# A nanobody against a bacterial clan AA aspartic protease

Target, a bacterial clan AA aspartic protease: MGLIYADIELANAKNGSLKSMVVKALVDTGAMTLCIPEHIAIQLQLQEIDKREVTAADERRHVVPYVGPVQIKFANRTCFTGALVIGESVLLGAVPMEDMDLVISPSGQTVTVNPKSPNIPSVVVK

Starting nanobody, numbered sequentially along its chain: DVQLVESGGGLVQPGGSLRLSCAASESNFVLKTMAWYRQGPGEQRELVAVITFRGTKQYADSVKGRFTISRDNAKNMVYLLMSNLRPEDTAVYYCNRLGGGPWGQGTQVTVSS

Predicted structure:
Amino acid sequence: MGLIYADIELANAKNGSLKSMVVKALVDTGAMTLCIPEHIAIQLQLQEIDKREVTAADERRHVVPYVGPVQIKFANRTCFTGALVIGESVLLGAVPMEDMDLVISPSGQTVTVNPKSPNIPSVVVK
Amino acid sequence: DVQLVESGGGLVQPGGSLRLSCAASESNFVLKTMAWYRQGPGEQRELVAVITFRGTKQYADSVKGRFTISRDNAKNMVYLLMSNLRPEDTAVYYCNRLGGGPWGQGTQVTVSS
Repeated sequence: MGLIYADIELANAKNGSLKSMVVKALVDTGAMTLCIPEHIAIQLQLQEIDKREVTAADERRHVVPYVGPVQIKFANRTCFTGALVIGESVLLGAVPMEDMDLVISPSGQTVTVNPKSPNIPSVVVK
Repeated sequence: DVQLVESGGGLVQPGGSLRLSCAASESNFVLKTMAWYRQGPGEQRELVAVITFRGTKQYADSVKGRFTISRDNAKNMVYLLMSNLRPEDTAVYYCNRLGGGPWGQGTQVTVSS
């Protein structure tokens, strides 16, 4: 898998007057959710709403804060999600990618909105 | 404080192999996404490989299929196994957390006949 980045806008969905942030996120299809570093959670004034247990590469489990609500914007797409507070970089996982109907281009180098449904996200309901 | 100590660089012939090591002296290493960067002469530092806290690996196209990143969470180590080296791989190699922070001194890799 190549290095895949997306420029996304993050905001505190409960406080629309707070300035949003544009960040460069690594797309990590192995992760399910949005991951953000602590300094972003603090800057966006996101509240811890739960804790989550994550399994690291050593198969050991760790408890991390789960914060939100976060609004994500990419191009004409928007979703609301919680985020794990973990690491020093923003990781964009599979759930927000699917929610916004974002795809990795055939070359595997860029993220775009789904070109087969460019105006409205197409999502699977099960 | 975070300290990153890279080692394992050297002079090799084209087609050769090297294994780079990175010792990270920082708590909670297991939850950090780690990366290898390189900086060639007169060039900007570029990202070459990433290993997430979950162990997912991603590579720049220029090294895909030739380089393998790995981590040992018990030892707080990150590795870069470089195979089929080419002259254009000549650079100072650095490890860091993805997202940056203080840089180590790096380790020089020179690929020349």

All structures and outcomes here come from computed predictions of the interface, not from measurements.

## Round 1: V50->T and F53->L

The V50->T, F53->L variant is dropped, as it is predicted to bind far worse than its parent, the starting design. In the parent's CDR2, V50 rests on target L3, and F53 sits among target C35, V54, I86 and L91. The variant cannot be placed reliably. Lost hydrophobic surface is a plausible cause, though either mutation could be responsible.

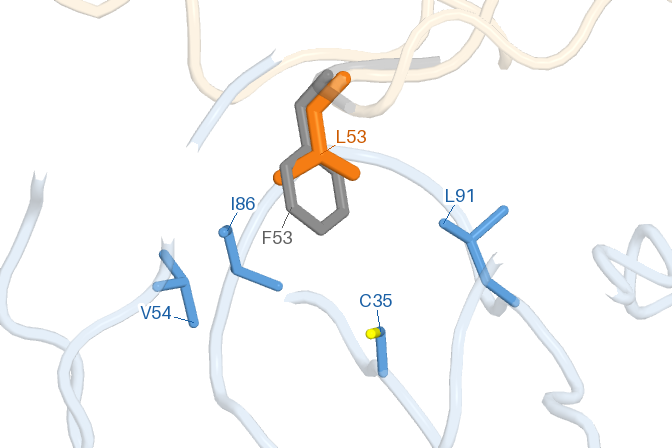
F53->L, with the old side chain gray, the new one orange, and target C35, V54, I86 and L91 blue. In every panel, a dashed line is a polar contact in that particular model; a bond that most other predictions lack is treated as absent in the text.

## Round 2: R97->P

The R97->P variant is expected to bind about as well as the parent, which stays. In CDR3, R97 lies against target E88, which proline hardly reaches, while binder Q58 gains a contact with target G2. The arginine appears dispensable in this parent.

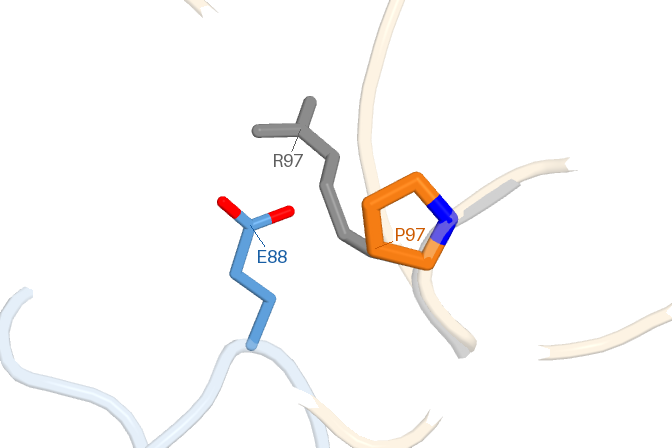
R97->P beside target E88.

## Round 3: R54->Q and G99->R

With R54->Q and G99->R, the binder is predicted to hold the target far less firmly, and both are discarded. R54 in CDR2 hydrogen-bonds to the backbone of target G30 and touches A31, while G99 in CDR3 grazes target E88 and S89. No dependable model of the variant complex emerges, so contacts cannot apportion the loss.

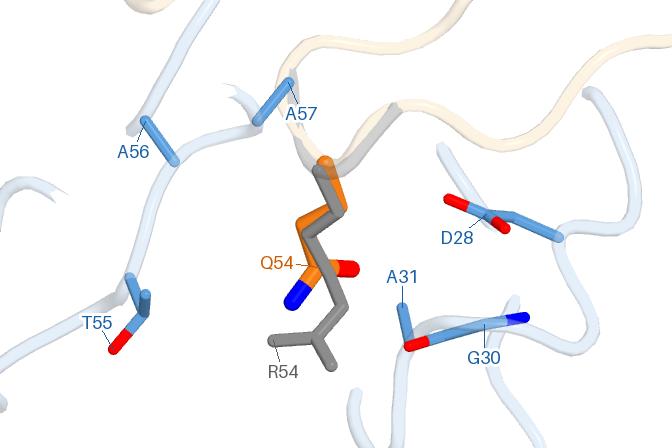
R54->Q near target G30, A31, T55 and A57.

## Round 4: T52->D

The prediction for T52->D is improved binding, and the variant becomes the parent. T52 in CDR2 scarcely meets target D28, and aspartate puts a negative charge close to it. Like charges normally repel, so the contacts do not explain the gain. Neighboring carboxylates can share a proton, but that is conjecture here.

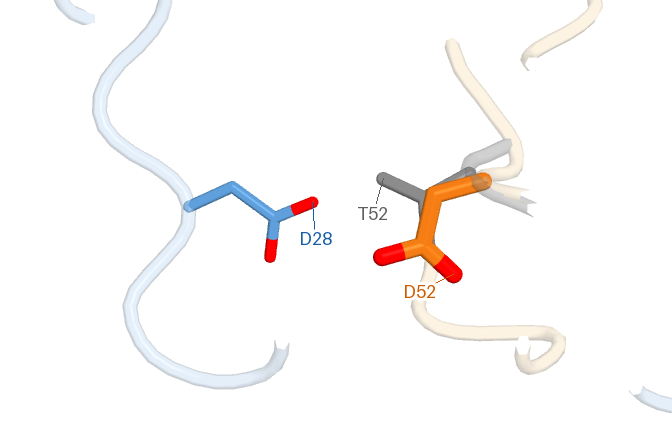
T52->D beside target D28.

## Round 5: L31->A and R97->E

Given L31->A and R97->E, the binder is expected to bind far less strongly, so the parent stands. In CDR1, alanine still meets target H62 and I86, but offers less surface than leucine. Binder E97 brings a like charge against target E88, and binder K32 loses its salt bridge to that residue. Repulsion and thinner packing may both contribute.

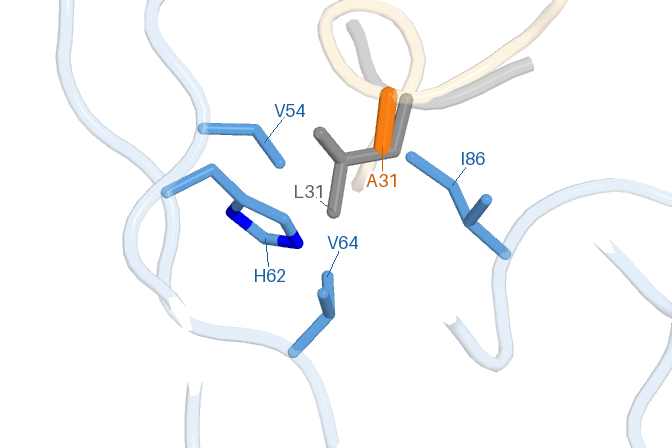
L31->A among target V54, H62, V64 and I86.

## Round 6: L31->Q and R54->Y

The binder bearing L31->Q and R54->Y underperforms the parent in prediction and is set aside. Binder Q31 keeps target I86 but loses H62. Binder Y54 leans on target A31 without arginine's hydrogen bond to G30, and the neighboring binder F53 shifts its contacts. A polar amide on a largely nonpolar patch, or the bulky new ring, could account for the decline.

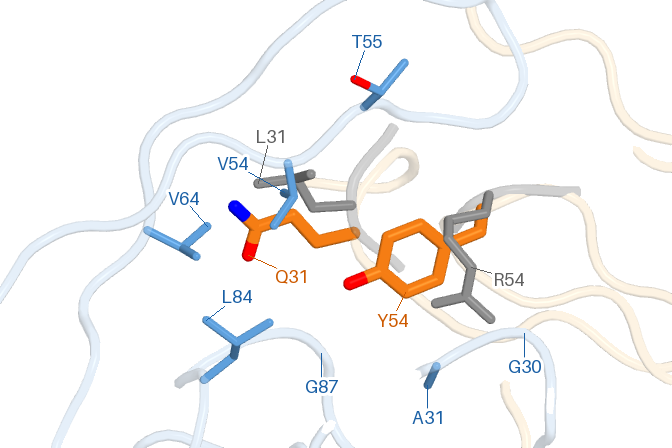
R54->Y and L31->Q with target G30, A31, V54 and V64.

## Round 7: K32->V and L98->I

The K32->V, L98->I variant is dropped, with weaker binding predicted. Valine in CDR1 touches target E88 but cannot replace lysine's salt bridge. In CDR3, L98 fits against target L26 and S89, which isoleucine only brushes. The missing charge and the altered branching are both likely costs.

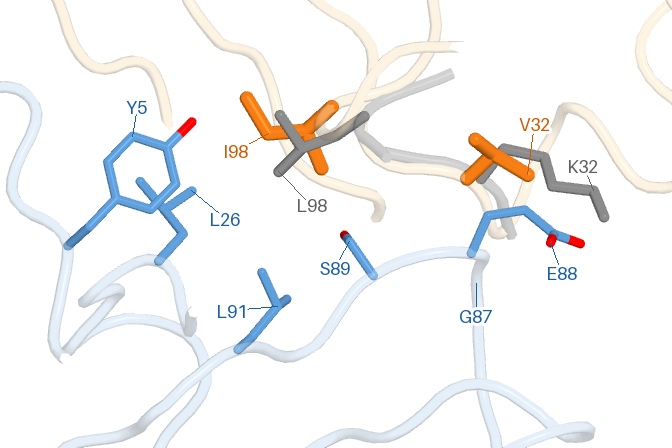
L98->I and K32->V with target L26, E88 and S89.

## Round 8: L31->V and V50->M

The L31->V, V50->M variant is expected to bind far worse and is not kept. In the parent, L31 contacts target H62 and I86, and V50 contacts target L3. The variant has no trustworthy placement. Both replacements are hydrophobic, which suggests that size or shape matters at one or both sites.

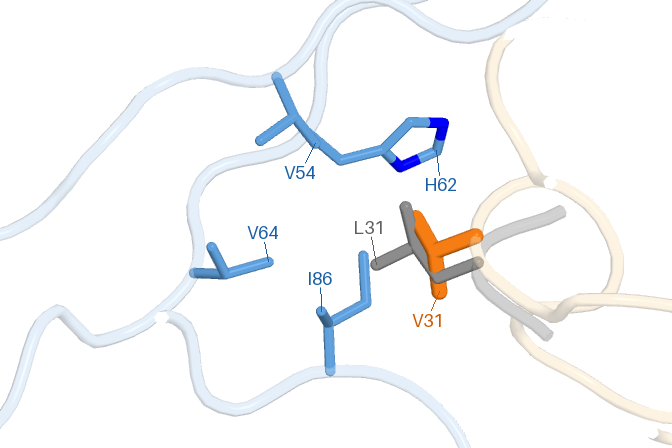
L31->V among target V54, H62, V64 and I86.

## Round 9: F53->L and G55->F

With F53->L and G55->F, the modelled binder holds the target about as firmly, and the parent is retained. Binder L53 keeps the backbone hydrogen bond to target A57 but gives up the ring's packing against C35, V54 and I86. Binder F55 settles on target A57, which glycine hardly reached. The new packing may offset the old, though the pair does not isolate either effect.

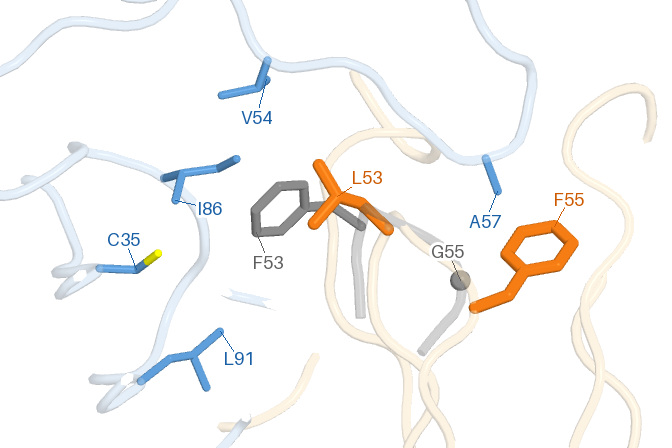
F53->L and G55->F with target C35, V54, A57 and I86.

## Round 10: L31->T and K32->R

The prediction for L31->T with K32->R is poorer binding, so neither is adopted. Binder T31 still touches target H62 and I86, and binder R32 preserves the salt bridge to target E88. The contacts offer no clear explanation, although the smaller, more polar threonine may cover its patch less well than leucine.

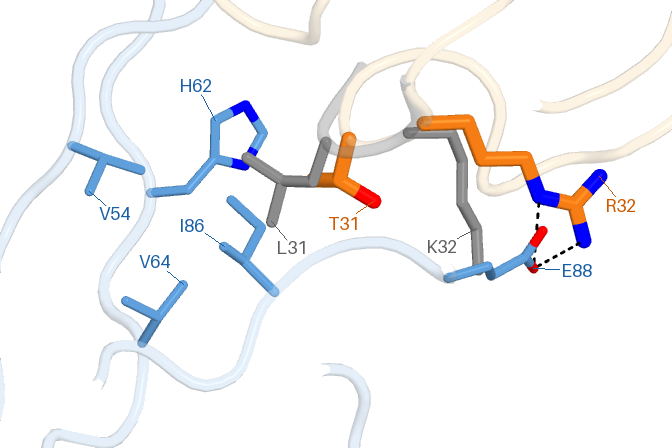
L31->T and K32->R with target H62, I86 and E88.

## Round 11: R54->Q and G99->D

Given R54->Q and G99->D, the binder is expected to bind more strongly, and it becomes the parent. Binder Q54 gives up the hydrogen bond to target G30, while binder D99 forms one to target S89, which glycine only skimmed.

Round 3 paired the same glutamine with G99->R and fared far worse. This points to position 99, although that round also lacked binder D52.

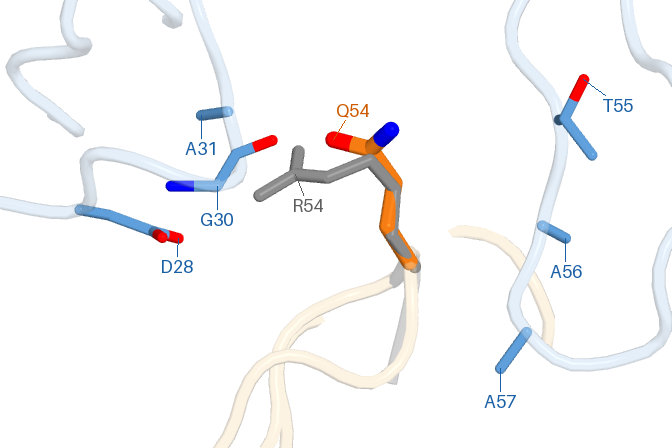
R54->Q near target G30, A31, T55 and A57.

## Round 12: D52->T and D99->N

The binder bearing D52->T and D99->N falls far below the parent in predicted binding, so both aspartates stay. Threonine loses the close contact with target D28, and asparagine, though similar in shape to aspartate, loses the hydrogen bond to target S89. The result agrees with rounds 4 and 11 without showing each mutation's share.

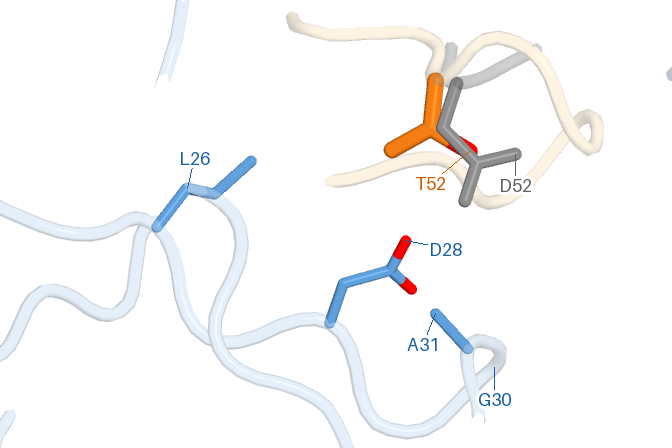
D52->T near target L26, D28, G30 and A31.

## Round 13: F53->I and T56->S

The F53->I, T56->S variant is dropped, as its computed binding is far worse. Binder I53 keeps the backbone bond to target A57 and touches V54, but loses the ring's contacts with C35, I86 and L91. Also in CDR2, serine lacks threonine's methyl group and loosens against target G30. Unlike round 9, the pair adds no bulk that might compensate.

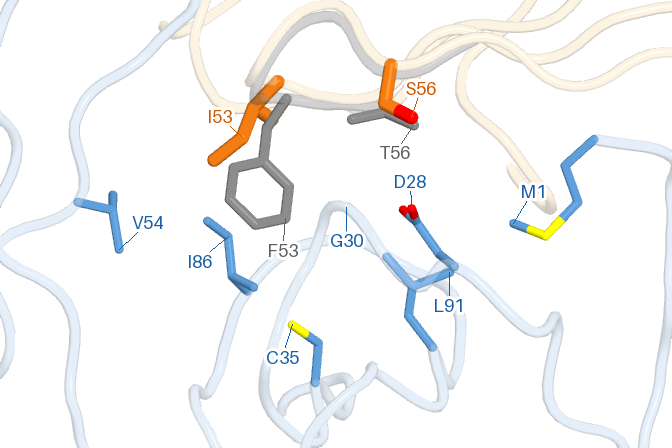
F53->I and T56->S with target G30, C35, V54, I86 and L91.

## Round 14: Q54->N and Q58->R

The Q54->N, Q58->R variant is expected to bind worse, leaving the parent unchanged. Binder N54 gains a hydrogen bond to the backbone of target G30. In CDR2, R58 exchanges glutamine's bonds to the backbone of target G2 and V27 for a salt bridge with D28 and a hydrogen bond to T29.

Meanwhile, binder D52 and L98 lose their packing against target D28 and L26, respectively. The new polar contacts may not repay the cost of accommodating a long, charged side chain.

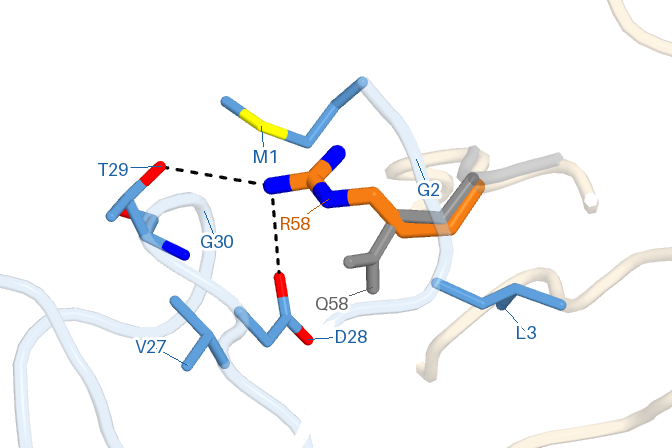
Q58->R with target M1, G2, V27, D28 and T29.

## Round 15: L31->F and L98->R

With L31->F and L98->R, the binder is predicted to hold the target far less firmly, and both are rejected. The parent's L31 lies on target H62 and I86, and its L98 on target L26 and S89. Larger side chains may crowd these sites, but without a credible model of the variant complex this remains an inference.

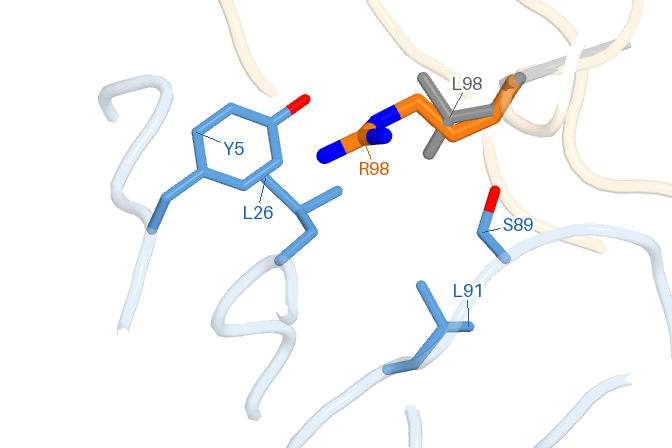
L98->R, laid onto the parent's pose, with target Y5, L26, S89 and L91.

## Round 16: T33->N and Q58->L

The prediction for T33->N with Q58->L is improved binding, and both are kept. Position 33 in CDR1 makes only glancing contact with target L91 before and after. Binder L58 forgoes glutamine's hydrogen bonds to the target backbone and rests against target M1 and D28.

Nearby, binder V50 gains target L26, and binder Q54 bonds to the backbone of target G30. A better seating of CDR2 is plausible, but neither mutation is tested alone.

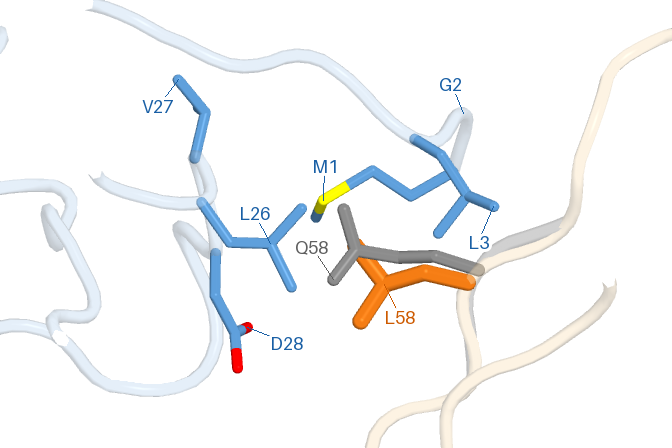
Q58->L with target M1, G2, L26, V27 and D28.

## The final design

The best design is the round 16 variant, carrying T33->N, T52->D, R54->Q, Q58->L and G99->D. It is predicted to bind far better than the start, and its interface is modelled with confidence.

Final sequence: DVQLVESGGGLVQPGGSLRLSCAASESNFVLKNMAWYRQGPGEQRELVAVIDFQGTKLYADSVKGRFTISRDNAKNMVYLLMSNLRPEDTAVYYCNRLDGGPWGQGTQVTVSS

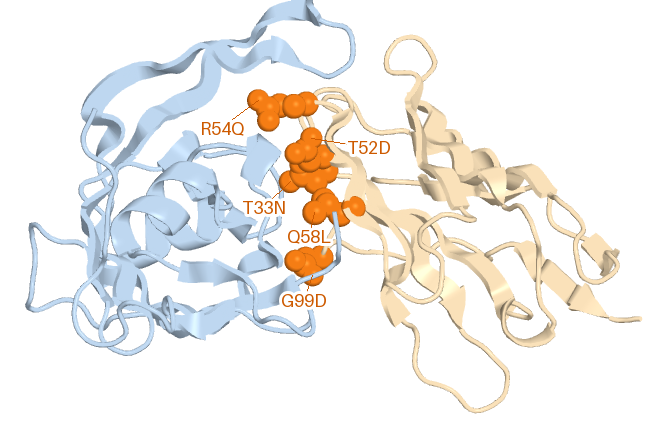
The final complex, with the target pale blue, the binder pale orange, and side chains that differ from the start as orange spheres.

## What the target wants

The predictions favor closely fitted hydrophobic residues: binder L31 on target H62 and I86, binder V50 on target L3 and L26, binder F53 on target V54 and I86, and binder L98 on target S89. Every variant altering either leucine fares worse, though always with a second mutation present. Backbone hydrogen bonds join binder F53 to target A57, and binder Y59 to target M1 and L3.

Among polar residues, the predictions favor binder K32 paired with target E88, binder D99 bonded to target S89, and, unexpectedly, binder D52 beside target D28. Only the last is isolated as a gain. Binder Q54, L58 and N33 are favored as members of pairs.

The predictions argue against resizing the hydrophobic residues, removing the ring at binder position 53 without adding packing nearby, and placing an acid at binder position 97 opposite target E88. Variants introducing arginine at binder position 32, 58, 98 or 99 also fare worse, each alongside another mutation, so the target's acidic residues are not reason enough to add one.